The binder covered a stretch of helix and several neighbouring loops on the surface of its target, a STAS/SEC14 domain-containing protein from Cytophagales. All structures and outcomes here came from computation, so experiments might show something different.

Target sequence: MILYQKPYLTIEHDESLSCLIQRWKGFATSDQFREGIKQSVLYFEEKKINKLISDTKDFAVVKKDDTDWVASHATPIMVKNGLKYMAFILPTNVFTQVSVNNFKSKADDILQIQYFDDYSKAIHWLSSL

Starting design, a 63-residue minibinder: QKKYFYFSEASKKLYEVIAELAEDIDNEELIDEALKVYKALGGTEEEFEKMLDEARKAYKELQ

Co-folded model of the target and the binder:
Amino acid sequence: MILYQKPYLTIEHDESLSCLIQRWKGFATSDQFREGIKQSVLYFEEKKINKLISDTKDFAVVKKDDTDWVASHATPIMVKNGLKYMAFILPTNVFTQVSVNNFKSKADDILQIQYFDDYSKAIHWLSSL
Amino acid sequence: QKKYFYFSEASKKLYEVIAELAEDIDNEELIDEALKVYKALGGTEEEFEKMLDEARKAYKELQ
């Protein structure tokens, strides 16, 4: 079910997998990026979700300040509301991969993050849990 | 045939140089260094130039 749709972001809910799926595409400003993340937080607060796919394969770049904000602010709220397993589908652009590399969480023992180059591999992992 | 360097030890140098270059995207010395490391990891100059051009465009839009 599509919950949120913009040119740069589609958010879907897979009820059978208890998973929220962020599909990032192209380019988003800092405001647009953070708004998409805030929407994801709201869905964790409203729904029974313990898995997240962040698909950034075709996404351009994200500022360091924005990835720092996600790691320090948004992710802890999602973990408080049930997030346990996160699949991160890596961007093809190495400049965007640096932003992903900056994403580290003090909650590693309460959130398992795995990185993939392929959506099917991410789904396979999450389905095995 | 994708060159995904999944935060490996071999890719640490590349990500360090790319992080510095992102703060000064037109720095010719950092561009040359990043390209050398990318090629040593099996990448091509054409791939790197395309990715750099995309990043420059996006960084200008973020400003």

The binder's first and third helices lay against the target's helix at Val94, Phe95 and Val98, and the end of the third reached the loops carrying the target's Phe27 and Val61. Each round made one substitution in the current lead, initially the starting design.

The first round tried Y15A in the binder's first helix, where Tyr15 rested on the target's Val98. On this prediction, Y15A would make binding much weaker. The variant had no reliable bound pose, probably because a methyl group could not replace the ring's broad cover of the valine.

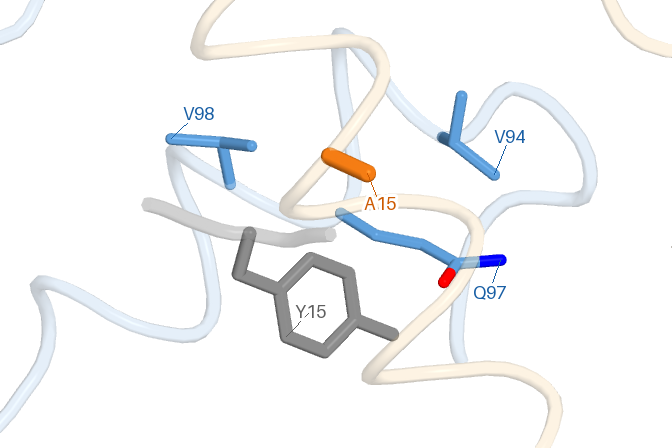
Y15A overlaid on the earlier pose near the target's Val94, Gln97 and Val98, with the old side chain gray, the new one orange and target residues blue. The close-ups each come from a single predicted structure, whose polar contacts are dashed; some don't hold up in repeat predictions, and the text doesn't count them.

Next came L52V in the third helix, where the binder's Leu52 touched the target's Phe95. Think of L52V as a large predicted downgrade to binding. The complex became uncertain. Valine is shorter and less suited to a helix, and may have failed to reach the ring.

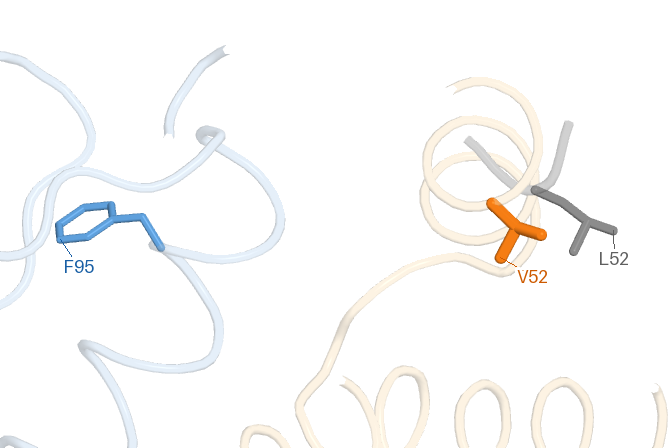
L52V beside the target's Phe95.

L62V altered the end of that helix, where the binder's Leu62 met the target's Phe27, Thr29 and Lys63. Its modelled consequence was that binding worsened. No dependable pose emerged, which suggested that leucine's length was needed to bridge these loops.

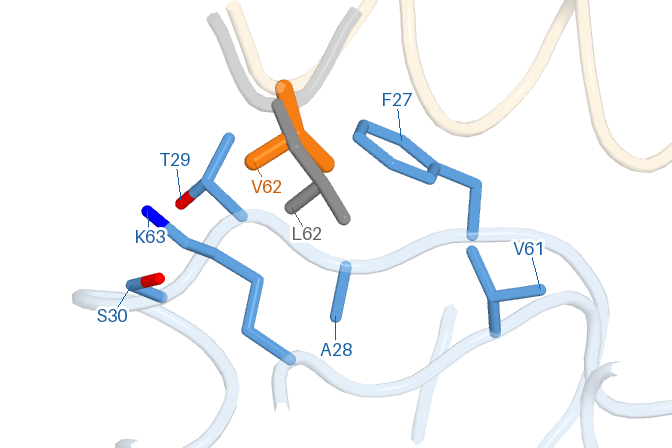
L62V overlaid on the earlier pose near the target's Phe27, Thr29, Val61 and Lys63.

The fourth round made L52E, again replacing the binder leucine that lay against the target's Phe95. Predicted affinity following L52E turned out far lower. The binder could not be placed with confidence. A charge is costly to bury beside an aromatic ring, and together with the valine result this pointed to a need for both reach and nonpolar character.

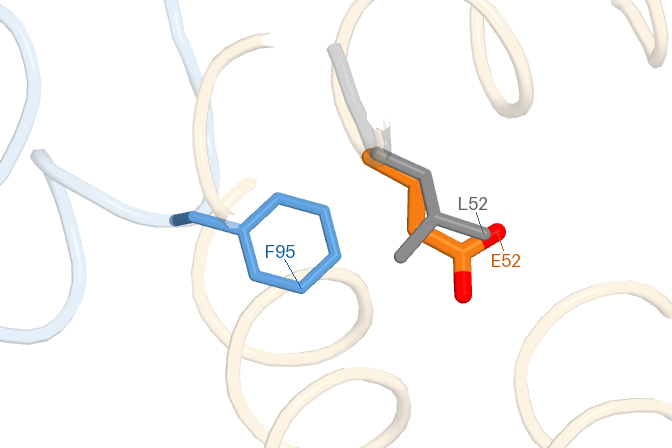
L52E overlaid on the earlier pose beside the target's Phe95.

F48M changed the binder's Phe48, another third-helix neighbour of the target's Phe95. Under F48M, the interface was expected to become much weaker. Its geometry was left unresolved. Methionine is hydrophobic but flexible, and presumably made a poor stand-in for a flat, rigid ring.

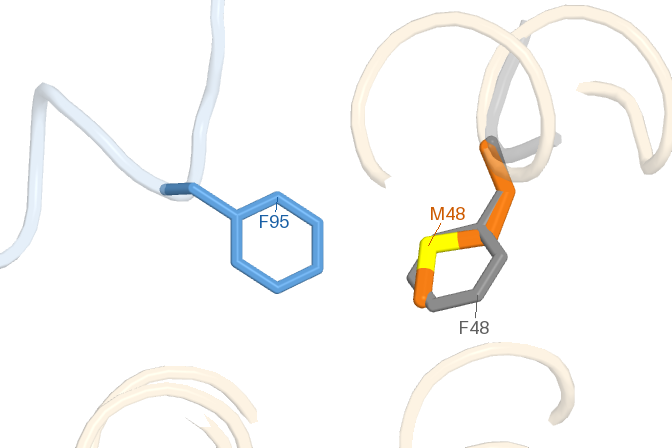
F48M overlaid on the earlier pose beside the target's Phe95.

In the binder's first helix, A22I replaced an alanine that had no steady contact with the target. The A22I form performed better in the model than the starting design and became the current lead. Ile22 reached the target's Val98, although the binder's Ile25 lost touch with Phe95. The larger side chain probably filled spare room beside the hydrophobic patch.

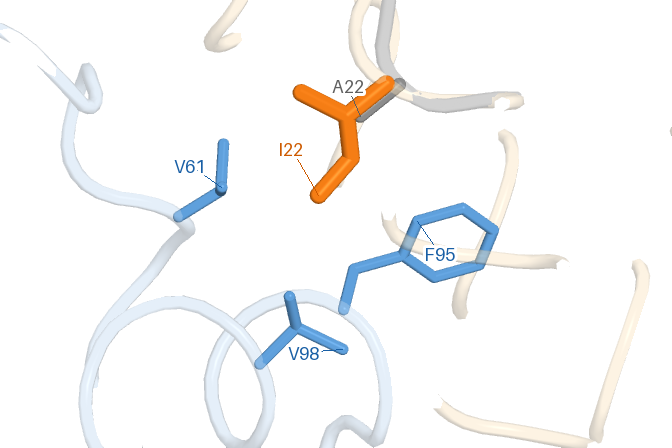
A22I with the target's Val61, Phe95 and Val98.

M51D followed in the third helix. The binder's Met51 had lain against the target's Asn93, Val94 and Phe95, with a backbone hydrogen bond to Asn93. On this prediction, M51D would make binding much stronger, and it joined A22I in the current lead. Asp51 kept those contacts and added a hydrogen bond to the backbone of Val94. Elsewhere, the binder's Tyr15 reached the target's Asn101, and Ile25 regained Phe95. Val94 sits at the start of a helix, where backbone NH groups lack partners, so a short carboxylate plausibly served as a cap.

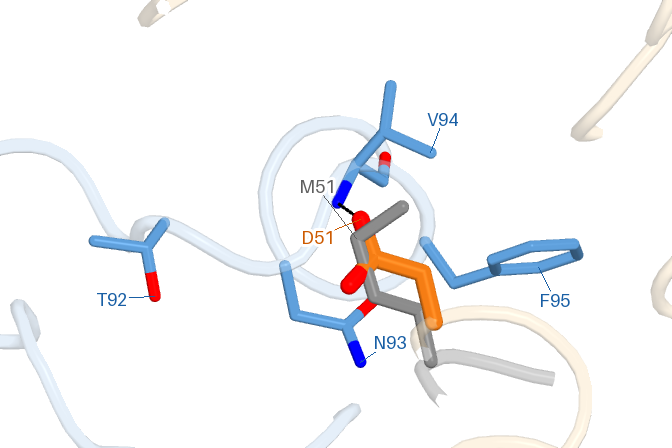
M51D with the target's Thr92, Asn93, Val94 and Phe95.

Further along the third helix, A58I replaced a binder alanine that touched the target's Phe27. This was best thought of as a large downgrade to predicted binding. Ile58 kept Phe27 and also met the target's Ala60, so the added contact brought no benefit. The branched side chain may have crowded a spot where the helix needed to lie close.

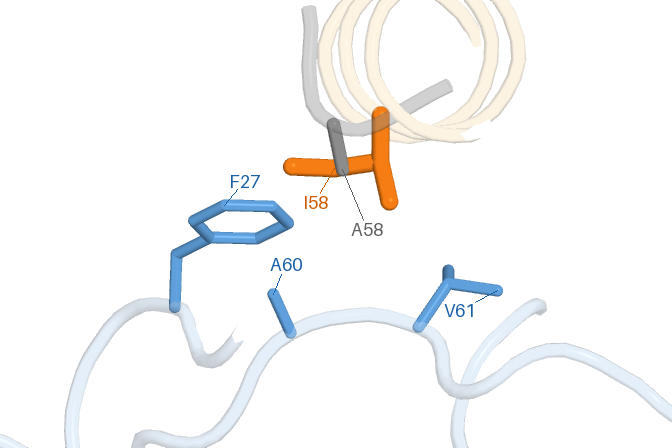
A58I with the target's Phe27, Ala60 and Val61.

F7Y added a hydroxyl to Phe7 in the binder's opening loop. That ring had started on the target's Leu90 but by now lay against Asn101, Lys104 and Tyr115. The computed consequence of F7Y was that binding worsened. Tyr7 held no steady contact with the target, perhaps because the hydroxyl could not be accommodated where the ring had sat.

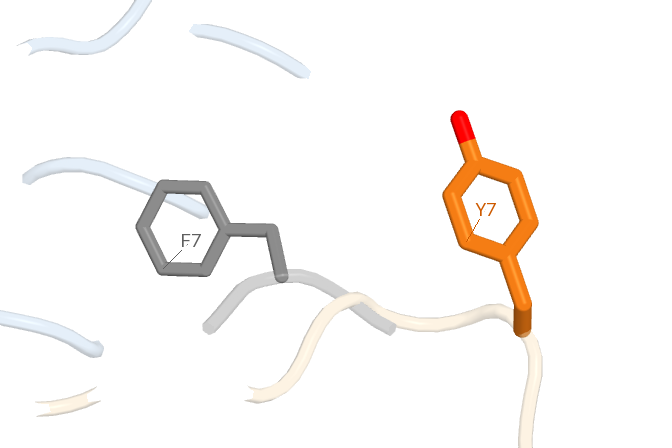
F7Y with the old binder laid onto the new pose and no target residue close enough to be drawn.

D51K reversed the charge of the binder's Asp51, which hydrogen-bonded to the target's Asn93 and Val94 and touched Phe95. Modelled affinity following D51K came out far lower. No trustworthy pose was found. Lysine cannot accept a hydrogen bond from a backbone NH, and its positive charge would suit the start of a helix poorly.

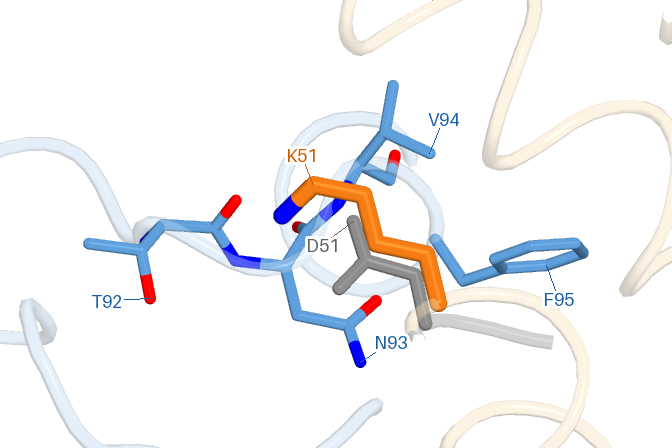
D51K overlaid on the earlier pose near the target's Asn93, Val94 and Phe95.

With Y15S, the binder lost a tyrosine that by then hydrogen-bonded to the target's Gln97 and lay across Gln97, Val98 and Asn101. Under Y15S, the predicted interface became much weaker. Ser15 only grazed Val98, and the binder's Phe7 came away from the target's Lys104. As with alanine, the missing ring was the likely cause, and a hydroxyl on so short a side chain did not compensate.

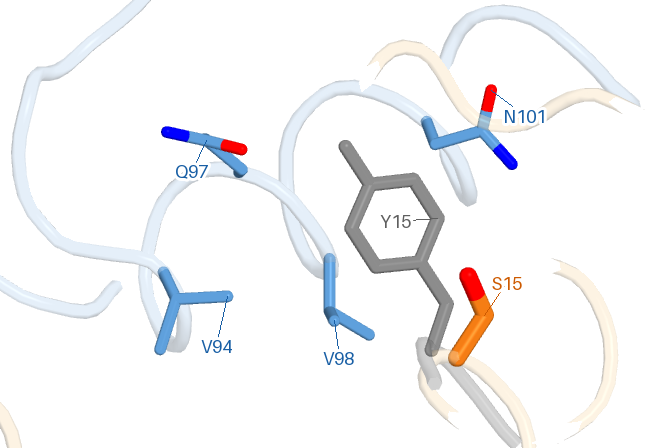
Y15S with the target's Val94, Gln97, Val98 and Asn101.

D51L put a nonpolar residue in place of the binder aspartate that sat against the target's Asn93, Val94 and Phe95. The D51L form was predicted to perform far worse than the current lead. It had no convincing docked position. Like methionine and lysine, leucine lacks a side-chain oxygen, which supported the idea that aspartate's advantage lay in its bond to the target's backbone.

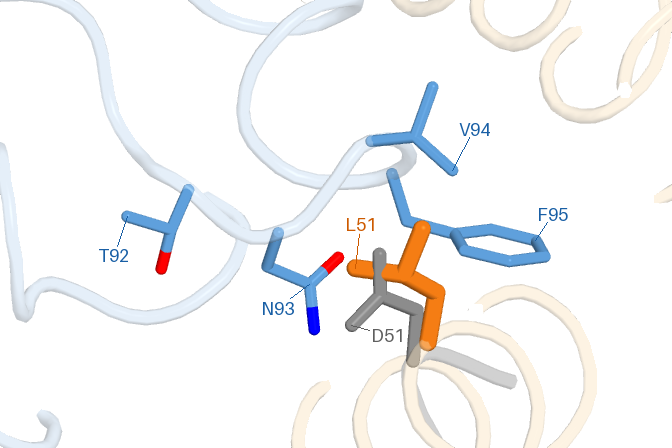
D51L overlaid on the earlier pose near the target's Asn93, Val94 and Phe95.

Y38N moved to the binder's second helix, where Tyr38 touched the target's Val94. On this prediction, Y38N would make binding weaker. Asn38 made no lasting contact. The binder's Phe48 picked up Val94, while Phe7 lost the target's Lys104. The small polar side chain probably left the valine less well covered.

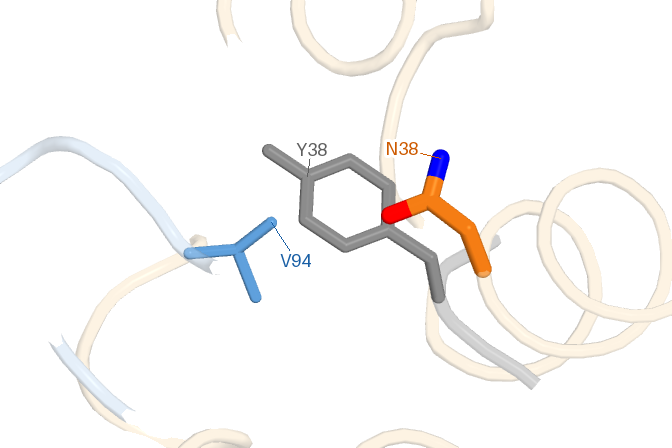
Y38N beside the target's Val94.

S11G removed the side chain of Ser11, a first-helix binder residue without a steady target contact. It amounted to a roughly neutral substitution for predicted binding, and the current lead stayed as it was. Gly11 also stayed clear of the target, and the binder's Phe7 slipped off the target's Asn101. The serine apparently contributed little to the interface.

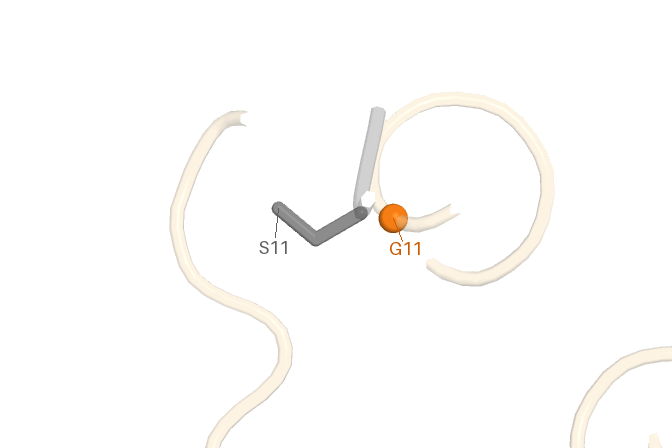
S11G, with no target residue close enough to be drawn.

F48A cut the binder's Phe48, which rested against the target's Phe95, back to a methyl group. The modelled consequence was that binding worsened sharply. The bound arrangement was again uncertain. Since methionine had also fared badly, the ring's shape probably mattered, whether for meeting Phe95 or for bracing the binder's own helices.

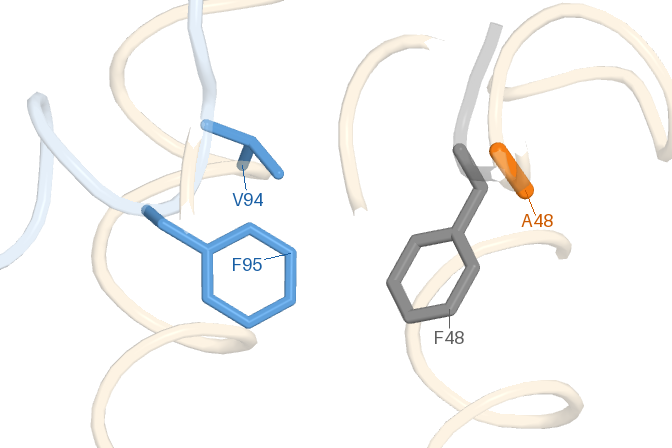
F48A overlaid on the earlier pose near the target's Val94 and Phe95.

In the binder's opening loop, Y6W enlarged a tyrosine that touched the target's Leu90. Computed affinity following Y6W turned out about unchanged, and the substitution was not kept. Trp6 retained Leu90 and also reached the target's Gln97, Val100 and Tyr115. The contacts did not explain why this wider footprint brought no gain.

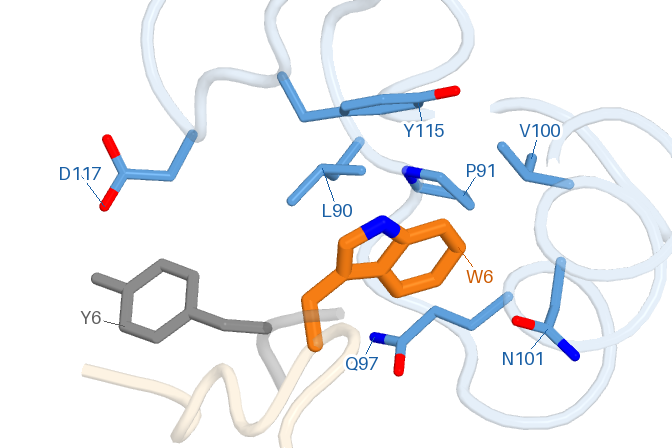
Y6W with the target's Leu90, Gln97, Val100 and Tyr115.

E54R replaced the binder's Glu54, a third-helix residue hydrogen-bonded to the target's Asn93. Under E54R, the interface was expected to become weaker. Arg54 bonded instead to the backbone of the target's Asp58, and the binder's Phe7 lost the target's Asn101 and Lys104. The new bond seemingly did not make up for the one surrendered.

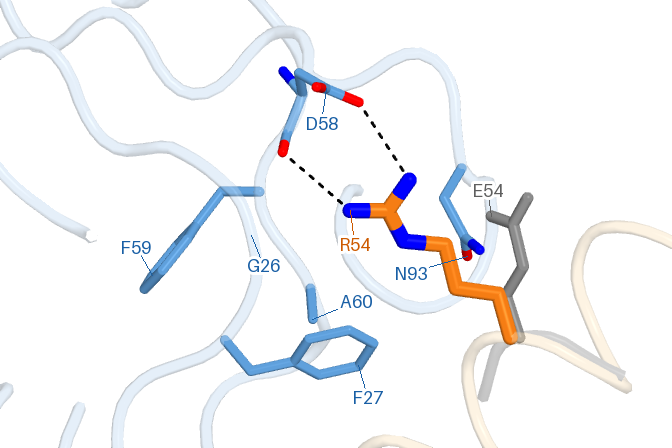
E54R with the target's Phe27, Asp58, Ala60 and Asn93.

E61K reversed a charge near the binder's C-terminus, where Glu61 lay against the target's Phe27. The E61K form performed better in the model than the current lead and took its place. Lys61 touched the same residue, so the contacts alone did not account for the gain. A cation may suit the face of an aromatic ring better than a carboxylate does.

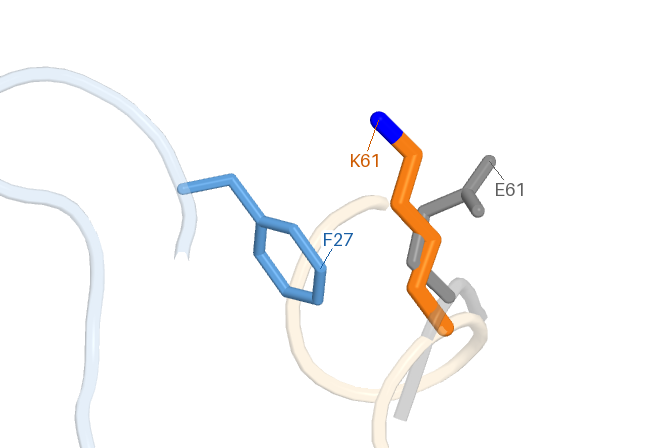
E61K beside the target's Phe27.

The best design overall was A22I+M51D+E61K, which had a confidently modelled interface and was predicted to bind far better than the starting design.

Final sequence: QKKYFYFSEASKKLYEVIAELIEDIDNEELIDEALKVYKALGGTEEEFEKDLDEARKAYKKLQ

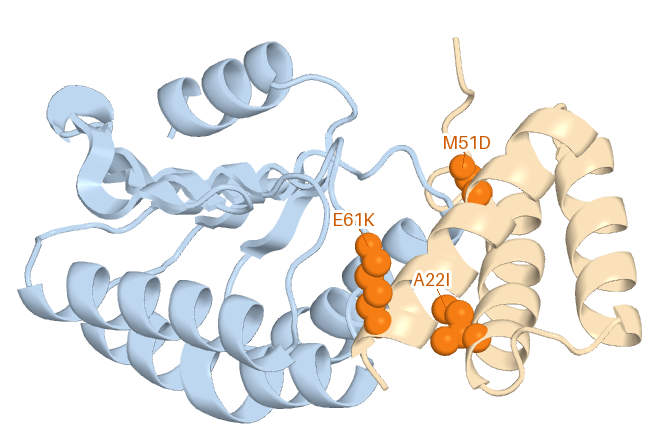
The whole final complex, with the target pale blue, the binder pale orange and the side chains that differ from the start as orange spheres.

The predictions favored a close hydrophobic fit around the target's Val94, Phe95 and Val98. On the binder, that meant phenylalanine at 48, leucine at 52, isoleucine at 22 and tyrosines at 15 and 38. Ile18, Leu21, Ile25 and Ala55 also lined this patch but were never varied. At the start of the target's helix, the predictions favored hydrogen-bond acceptors: the binder's Asp51 for the Val94 backbone and Glu54 for Asn93. Beside the target's Phe27, they favored a small alanine at binder position 58, lysine at 61 and a full-length leucine at 62. The binder's opening loop did better with phenylalanine than tyrosine at 7, while positions 6 and 11 tolerated the changes tried. The changes to avoid, by these predictions, were shrinking or charging the binder's hydrophobic anchors, adding bulk at 58, and trading the acids at 51 and 54 for side chains unable to make the same hydrogen bonds.